# Side-chain replacements in a nanobody designed against HPr

The target is the phosphocarrier protein HPr from Microbacteriaceae, and the binder is a nanobody (VHH).

Target sequence: MTRASQTVVVVNPSGLHARPATELSRLAGSLESSVQIAARGRSVNGASVLGVMSLGIGRGDEIEVTCDGPTADIDLDTLITAVESGLGESLS

Starting nanobody: QVQLQESGGGLVQAGGSLRLSCAVSGIIADDYVMYWYRQAPGKQRELVAIIVNENVIAYADSAKGRFTISRDNTKNTVYLQMDNLKPEDTAVYYCNARDIDNNYWGQGTQVTVSS

The two are predicted to dock like this:
């Protein structure tokens, strides 16, 4: 079993509000790895939209993404790229 | 019925190129995370590439710089362009579609790279 973890800055103008939180959780639930999202001393299931929203993440906040499973490294890269790309929101 | 049908495999010389196709029916590929896996004889299946959308793509280290995953939504088809092929790329290549509730697999296509 492989575990991989990395921090990433949320770039969304309104943080991880309903739309980007839904996209992040949809992606996390579709990956082979189990995914945890941590911030502010709390950790939640990445596949839970309500869990992710409960973290109260705003623009410029860091989150820690942890993947656990046989494909954790590539799944982590996927999630980090998705967060850096704005989770389906325009960044300009 | 959901079907994932791989094609485009075959025998190729080292240094050559192949393009694999995964024709998807019964679901819309754009609604799923799409994967390519491969399994060589006597080895465990390994993840090669992931496409979520045109901006979110990831590769295993063994594929970076040589393989390109893409999707054509008008044909509901996912591709794997494989360039500069090496004998260690010899494997059965599988297409996989995944969402939170579903995990669909194709039957695989054989790729054989000769030296």
């Amino acid at each position: 079993m492989t575990r991989a973890s990395q921090t990433v800055v949320v770039v969304n103008p309104s943080g991880l509000h309903a739309r980007p939180a839904t996209e992040l959780s949809r992606l996390a639930g579709s990956l082979e790895s189990s995914v945890q999202i941590a911030a502010r001393g709390r950790s939640v299931n990445g596949a839970s939209v309500l869990g992710v929203m409960s973290l109260g993440i705003g623009r410029g906040d860091e989150i820690e993404v942890t993947c656990d499973g046989p494909t954790a490294d590539i799944d982590l890269d996927t999630l980090i790229t998705a967060v850096e790309s704005g989770l389906g929101e325009s960044l300009s | 019925q959901v079907q994932l049908q791989e094609s485009g495999g075959g025998l190729v010389q080292a240094g050559g190129s192949l393009r694999l196709s995964c024709a998807v029916s019964g679901i819309i590929a754009d609604d799923y995370v799409m994967y390519w896996y491969r399994q060589a004889p006597g080895k465990q299946r390994e993840l090669v590439a992931i496409i979520v959308n045109e901006n979110v793509i990831a590769y295993a280290d063994s594929a970076k710089g040589r393989f390109t995953i893409s999707r054509d939504n008008t044909k509901n088809t996912v591709y794997l362009q494989m360039d500069n092929l090496k004998p260690e790329d010899t494997a059965v290549y599988y297409c996989n579609a995944r969402d939170i509730d579903n995990n669909y697999w194709g039957q695989g296509t054989q790729v054989t790279v000769s030296s």

All structures here are computed rather than measured, and every effect reported rests on how a structure prediction scores the interface. Numbering runs sequentially along each chain, without an antibody scheme.

The starting design lies across two helical stretches of HPr and their neighboring loops. On one side, binder V33 (CDR1) and R98 (CDR3) rest against target S30, with R98 also reaching E32, while binder I100 covers G29. Binder Y35 hydrogen-bonds to the backbone of target S30, and framework Y37 to target E32.

The other side is more hydrophobic. Framework L47 meets target T71 and I74. From CDR2, I50 contacts target I74, V52 contacts L27, V56 lies over T78 and A82, and A58 over I74 and T78.

Each variant is compared with the template, the best design up to that point.

## 1. V33I/D99G

Replacing V33 in CDR1 and D99 in CDR3 together leaves the score about level. The longer I33 extends from target S30 to L27 and L31, while G99 only grazes S30, much as D99 grazed G29 and S30. Binder Y35 loses its hydrogen bond to the S30 backbone. Gains and losses may cancel, and the template stays.

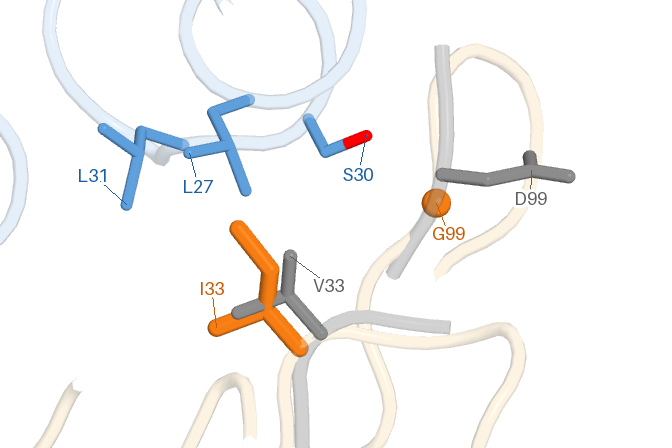
V33I/D99G beside target L27, S30 and L31, with old side chains in gray, new ones in orange and target residues in blue. In every panel, a dashed line is a polar contact in that particular model; some don't hold up in repeat predictions, and the text doesn't count them.

## 2. D31E

This CDR1 variant is on a par with the template and is not kept. Binder D31 only brushes target R26, and E31 finds no lasting contact. Lengthening the acid evidently does not secure a pairing with the arginine.

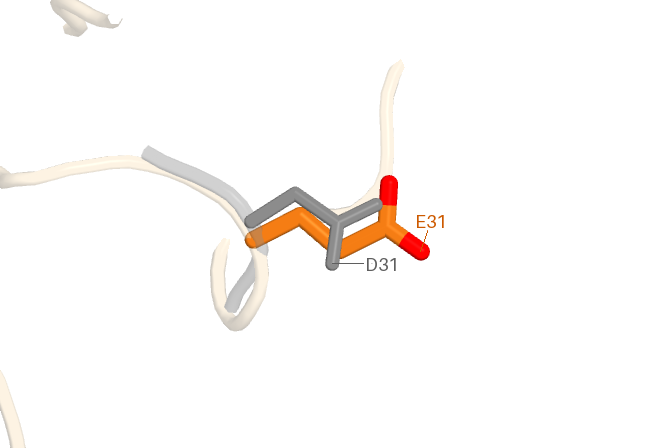
D31E, with no target residue near enough to draw.

## 3. I100Q

The score is essentially unchanged by I100Q in CDR3. Glutamine keeps isoleucine's contact with target G29, and the new residue hydrogen-bonds to the backbone of S25. That bond may only repay the cost of taking a polar group out of water. I100 remains.

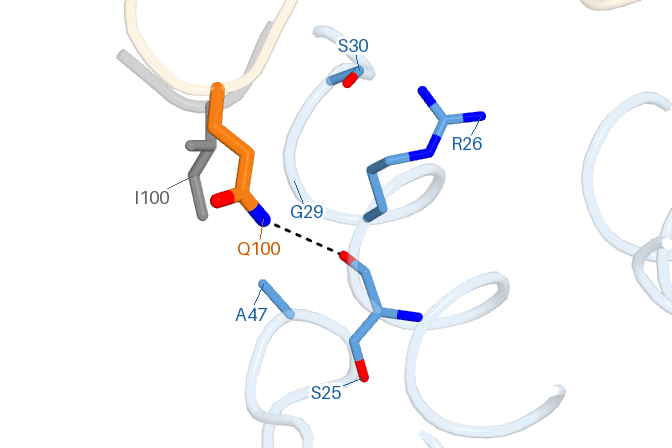
I100Q with target S25, R26, G29, S30 and A47.

## 4. R98L

R98L, also in CDR3, is inferior by the score. Arginine lay against target S30 and E32, whereas the leucine variant has no reliable placement on HPr. A shorter, nonpolar side chain probably suits this polar, acidic patch less well.

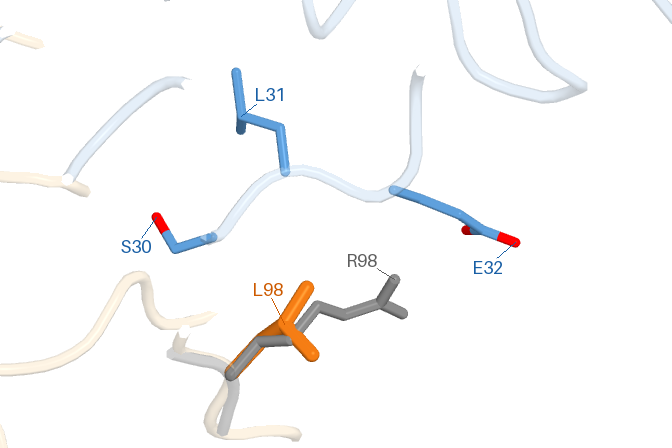
R98L with target S30, L31 and E32.

## 5. V56Y

Tyrosine at CDR2 position 56 makes a variant inferior to the template. Valine fitted against target T78 and A82, but the new binding mode is uncertain. A large aromatic ring may be hard to accommodate so close to the helix.

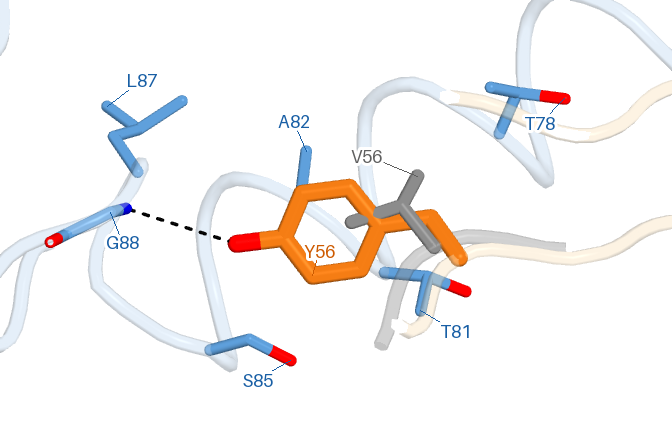
V56Y with target T78, T81, A82, S85, L87 and G88.

## 6. N53G

By the score, N53G in CDR2 is inferior. Binder N53 makes only slight contact with target E23, which hardly explains why the variant cannot be placed with confidence. Glycine might loosen the loop that positions binder V52 and V56.

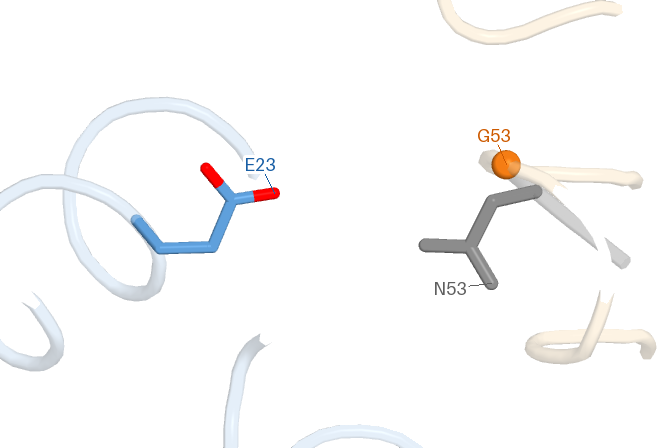
N53G near target E23.

## 7. Y59E

This replacement at the end of CDR2 also scores as inferior. Binder Y59 scarcely reaches target I74, and the glutamate variant yields no dependable complex. The ring may support the nanobody's own structure, or an acid may be unwelcome near target D75 and D77.

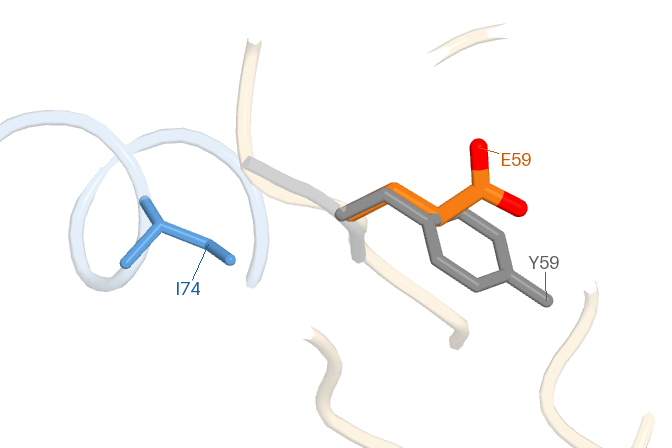
Y59E near target I74.

## 8. N55W

The score finds N55W, in CDR2, inferior to the template. Asparagine skims target T81 and S85, and with tryptophan the docking becomes uncertain. Such light contacts offer little explanation, though a bulky ring could disturb the CDR2 turn.

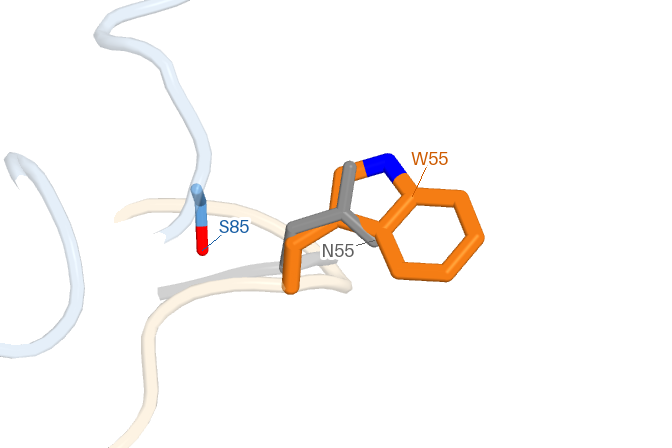
N55W near target S85.

## 9. R98N

Asparagine at CDR3 position 98 is inferior by the score. The arginine contacts with target S30 and E32 give way to an unresolved binding mode. Since a polar replacement fares poorly as well as leucine, arginine's reach or positive charge probably matters.

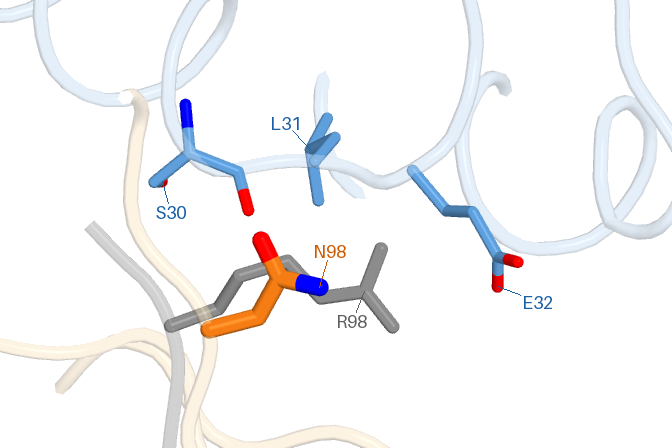
R98N with target S30, L31 and E32.

## 10. V52I/R98Q

Paired replacements in CDR2 and CDR3 give an inferior variant. Binder V52 contacted target L27, and R98 contacted S30 and E32, but neither new residue can be reliably located. Losing arginine could suffice, given the earlier results, so V52I cannot be judged separately.

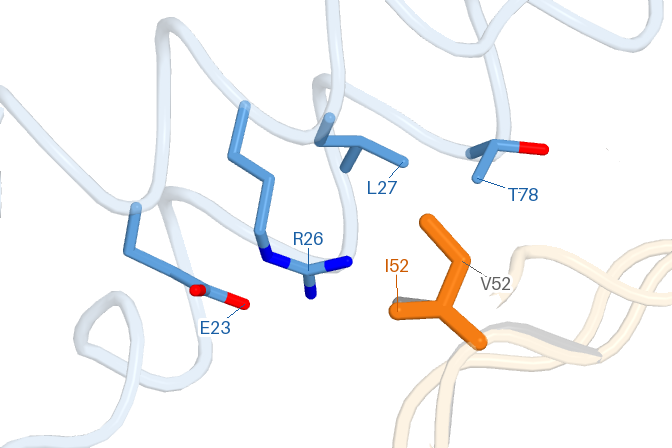
V52I, with the variant laid onto the earlier design's pose, near target E23, R26, L27 and T78.

## 11. V33P

V33P in CDR1 is superior by the score and becomes the template. Proline contacts target L27, where valine contacted S30. Elsewhere, binder Y35 adds a hydrogen bond to S30, R98 gains one to the S30 backbone, and I50 reaches T78. The compact ring, which restricts its own backbone, seems to reseat the neighboring residues favorably.

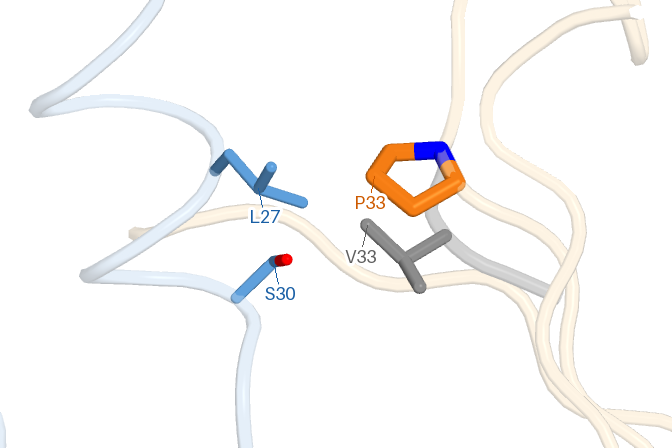
V33P with target L27 and S30.

## 12. N55G/Y59W

Together these CDR2 replacements are far inferior by the score. Binder N55 lightly touched target T81 and S85, and Y59 lightly touched I74. The variant has no trustworthy pose, and this comparison cannot separate the more flexible turn from the larger ring.

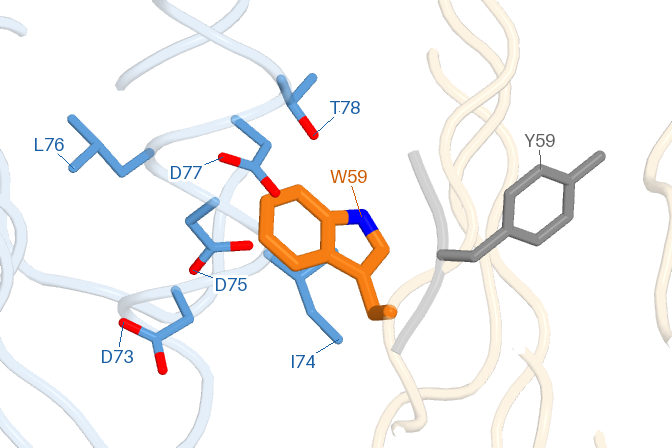
Y59W, with the variant laid onto the earlier design's pose, near target D73, I74, D75, L76, D77 and T78.

## 13. Y59W

On its own, Y59W is far inferior to the template, again without a dependable pose. It could therefore account for the preceding result, leaving N55G undecided. The marginal contact with target I74 does not explain the loss. With both an acid and a larger aromatic disfavored, tyrosine may have a specific role in supporting CDR2.

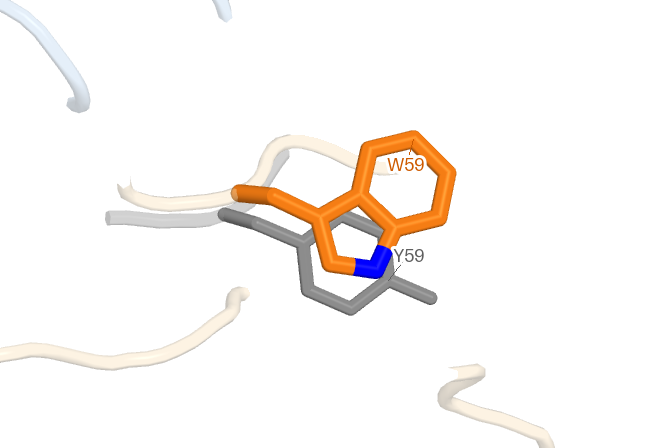
Y59W, with no target residue close enough to appear.

## 14. Y35K/I100P

This CDR1 and CDR3 pair is far superior by the score, and both replacements enter the template. K35 keeps the hydrogen bond to the target S30 backbone but gives up tyrosine's other bond to S30 and its contact with L31. P100 sits against target G29, which I100 only grazed in the previous template. Binder P33 gains contact with S30, while R98 loses its bond to that residue's backbone.

Lysine may suit the surroundings of acidic target E32, and proline may steady CDR3, but neither replacement is isolated here. The predicted interface improves despite losing hydrogen bonds.

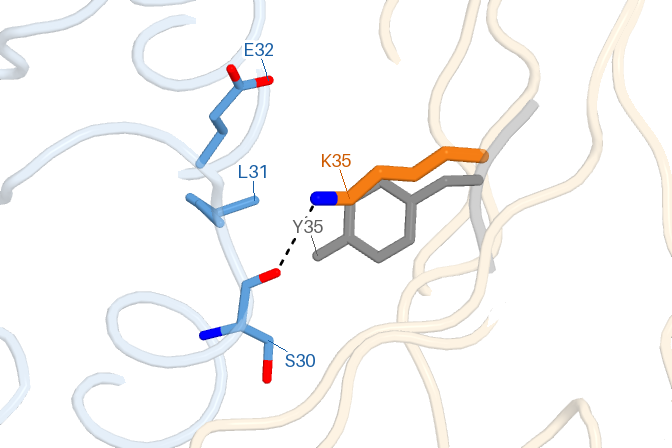
Y35K with target S30, L31 and E32.

## 15. D31N

Neutralizing CDR1 position 31 makes no appreciable difference to the score. Asparagine brushes target R26 just as aspartate does, suggesting that this charge contributes little. The template keeps D31.

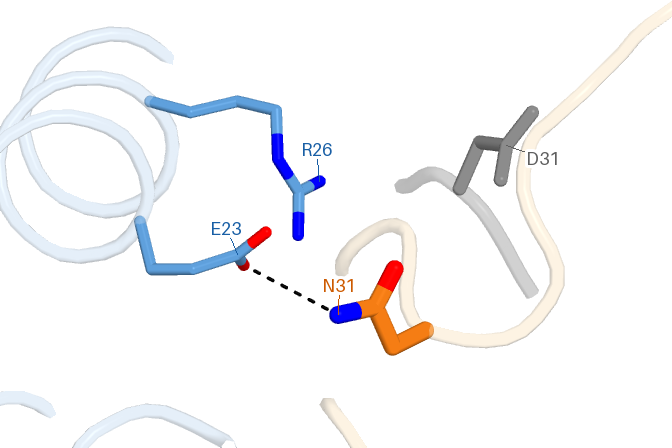
D31N, with the old binder laid onto the new pose, near target E23 and R26.

## 16. P33I/K35Y

The score rates this CDR1 pair far inferior to the template. I33 adds target L31 to proline's contacts with L27 and S30, and Y35 bonds to the S30 backbone as lysine did. Binder R98 even gains a salt bridge with target E32. Across the interface, however, binder I50 loses target T78 and framework A60 loses I74.

Bulkier CDR1 residues may tilt the nanobody away from that helix. The result fits a useful role for K35, although position 33 changes too.

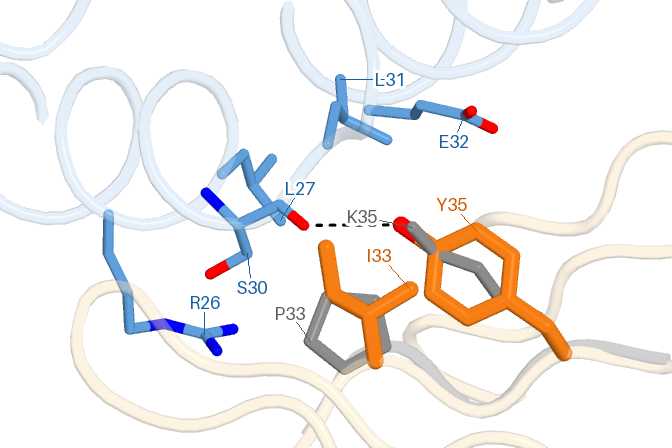
P33I/K35Y with target R26, L27, S30, L31 and E32.

## 17. P33V

Restoring valine at CDR1 position 33 is superior by the score, and this variant becomes the template. V33 keeps the contact with target S30 and gives up L27, so the contacts alone do not explain the gain. Proline was favored alongside binder Y35 and I100, whereas valine is favored alongside K35 and P100. The preference apparently depends on those neighbors.

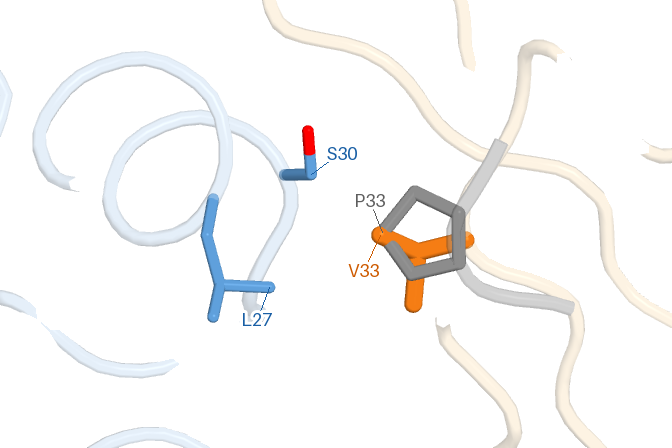
P33V with target L27 and S30.

## 18. A58T

A58T in CDR2 scores about even with the template. Threonine retains alanine's contact with target T78, adds a hydrogen bond to it and reaches D77. Binder A60 meanwhile loses target I74, perhaps offsetting these gains. A58 stays.

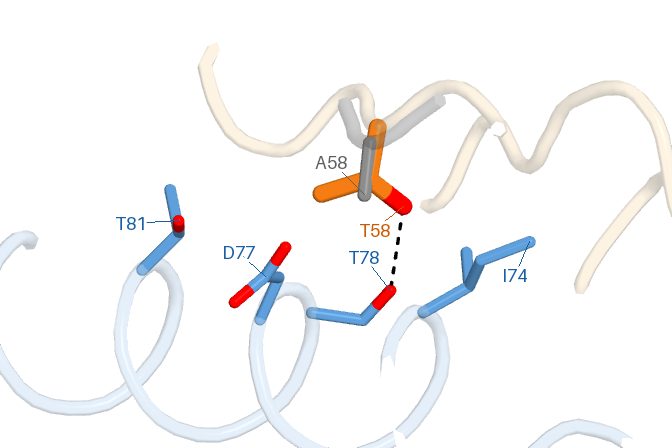
A58T with target I74, D77, T78 and T81.

## The final design

The best design overall is variant 17, which differs from the start only by Y35K/I100P. It is far superior to the start by the score, and its interface is predicted with confidence.

Final nanobody: QVQLQESGGGLVQAGGSLRLSCAVSGIIADDYVMKWYRQAPGKQRELVAIIVNENVIAYADSAKGRFTISRDNTKNTVYLQMDNLKPEDTAVYYCNARDPDNNYWGQGTQVTVSS

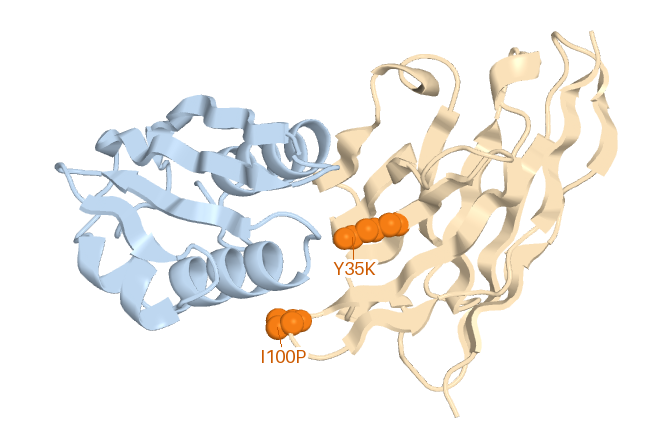
The whole final complex, with the target pale blue, the binder pale orange and side chains that differ from the start as orange spheres.

## What this target wants from a binder

Around target R26 to E32, the predictions favor polar anchors beside compact nonpolar residues. Binder K35 hydrogen-bonds to the S30 backbone and Y37 to E32, while V33 and the long, basic R98 lie against S30. P100 covers R26 and G29, with K35 and P100 supported as a pair. Target R26 also forms a salt bridge with binder D99 and a backbone hydrogen bond with D31, though variants lacking either acid scored level in earlier templates.

Along target T71 to A82, the modelled interface uses small and medium aliphatic side chains. Binder L47, I50 and A60 gather around I74, while I50, V56 and A58 cover T78, with V56 extending to T81 and A82. Binder V52 meets target L27. Several of these positions were never varied, so their importance is inferred from contacts.

The predictions favor keeping binder R98, N53 and Y59, even though the last two hardly touch HPr. They disfavor large aromatics at 55 and 56, and the I33/Y35 pair alongside P100. An extra hydrogen bond or salt bridge does not by itself raise predicted binding, and the favored residue at 33 needs rechecking whenever its neighbors change.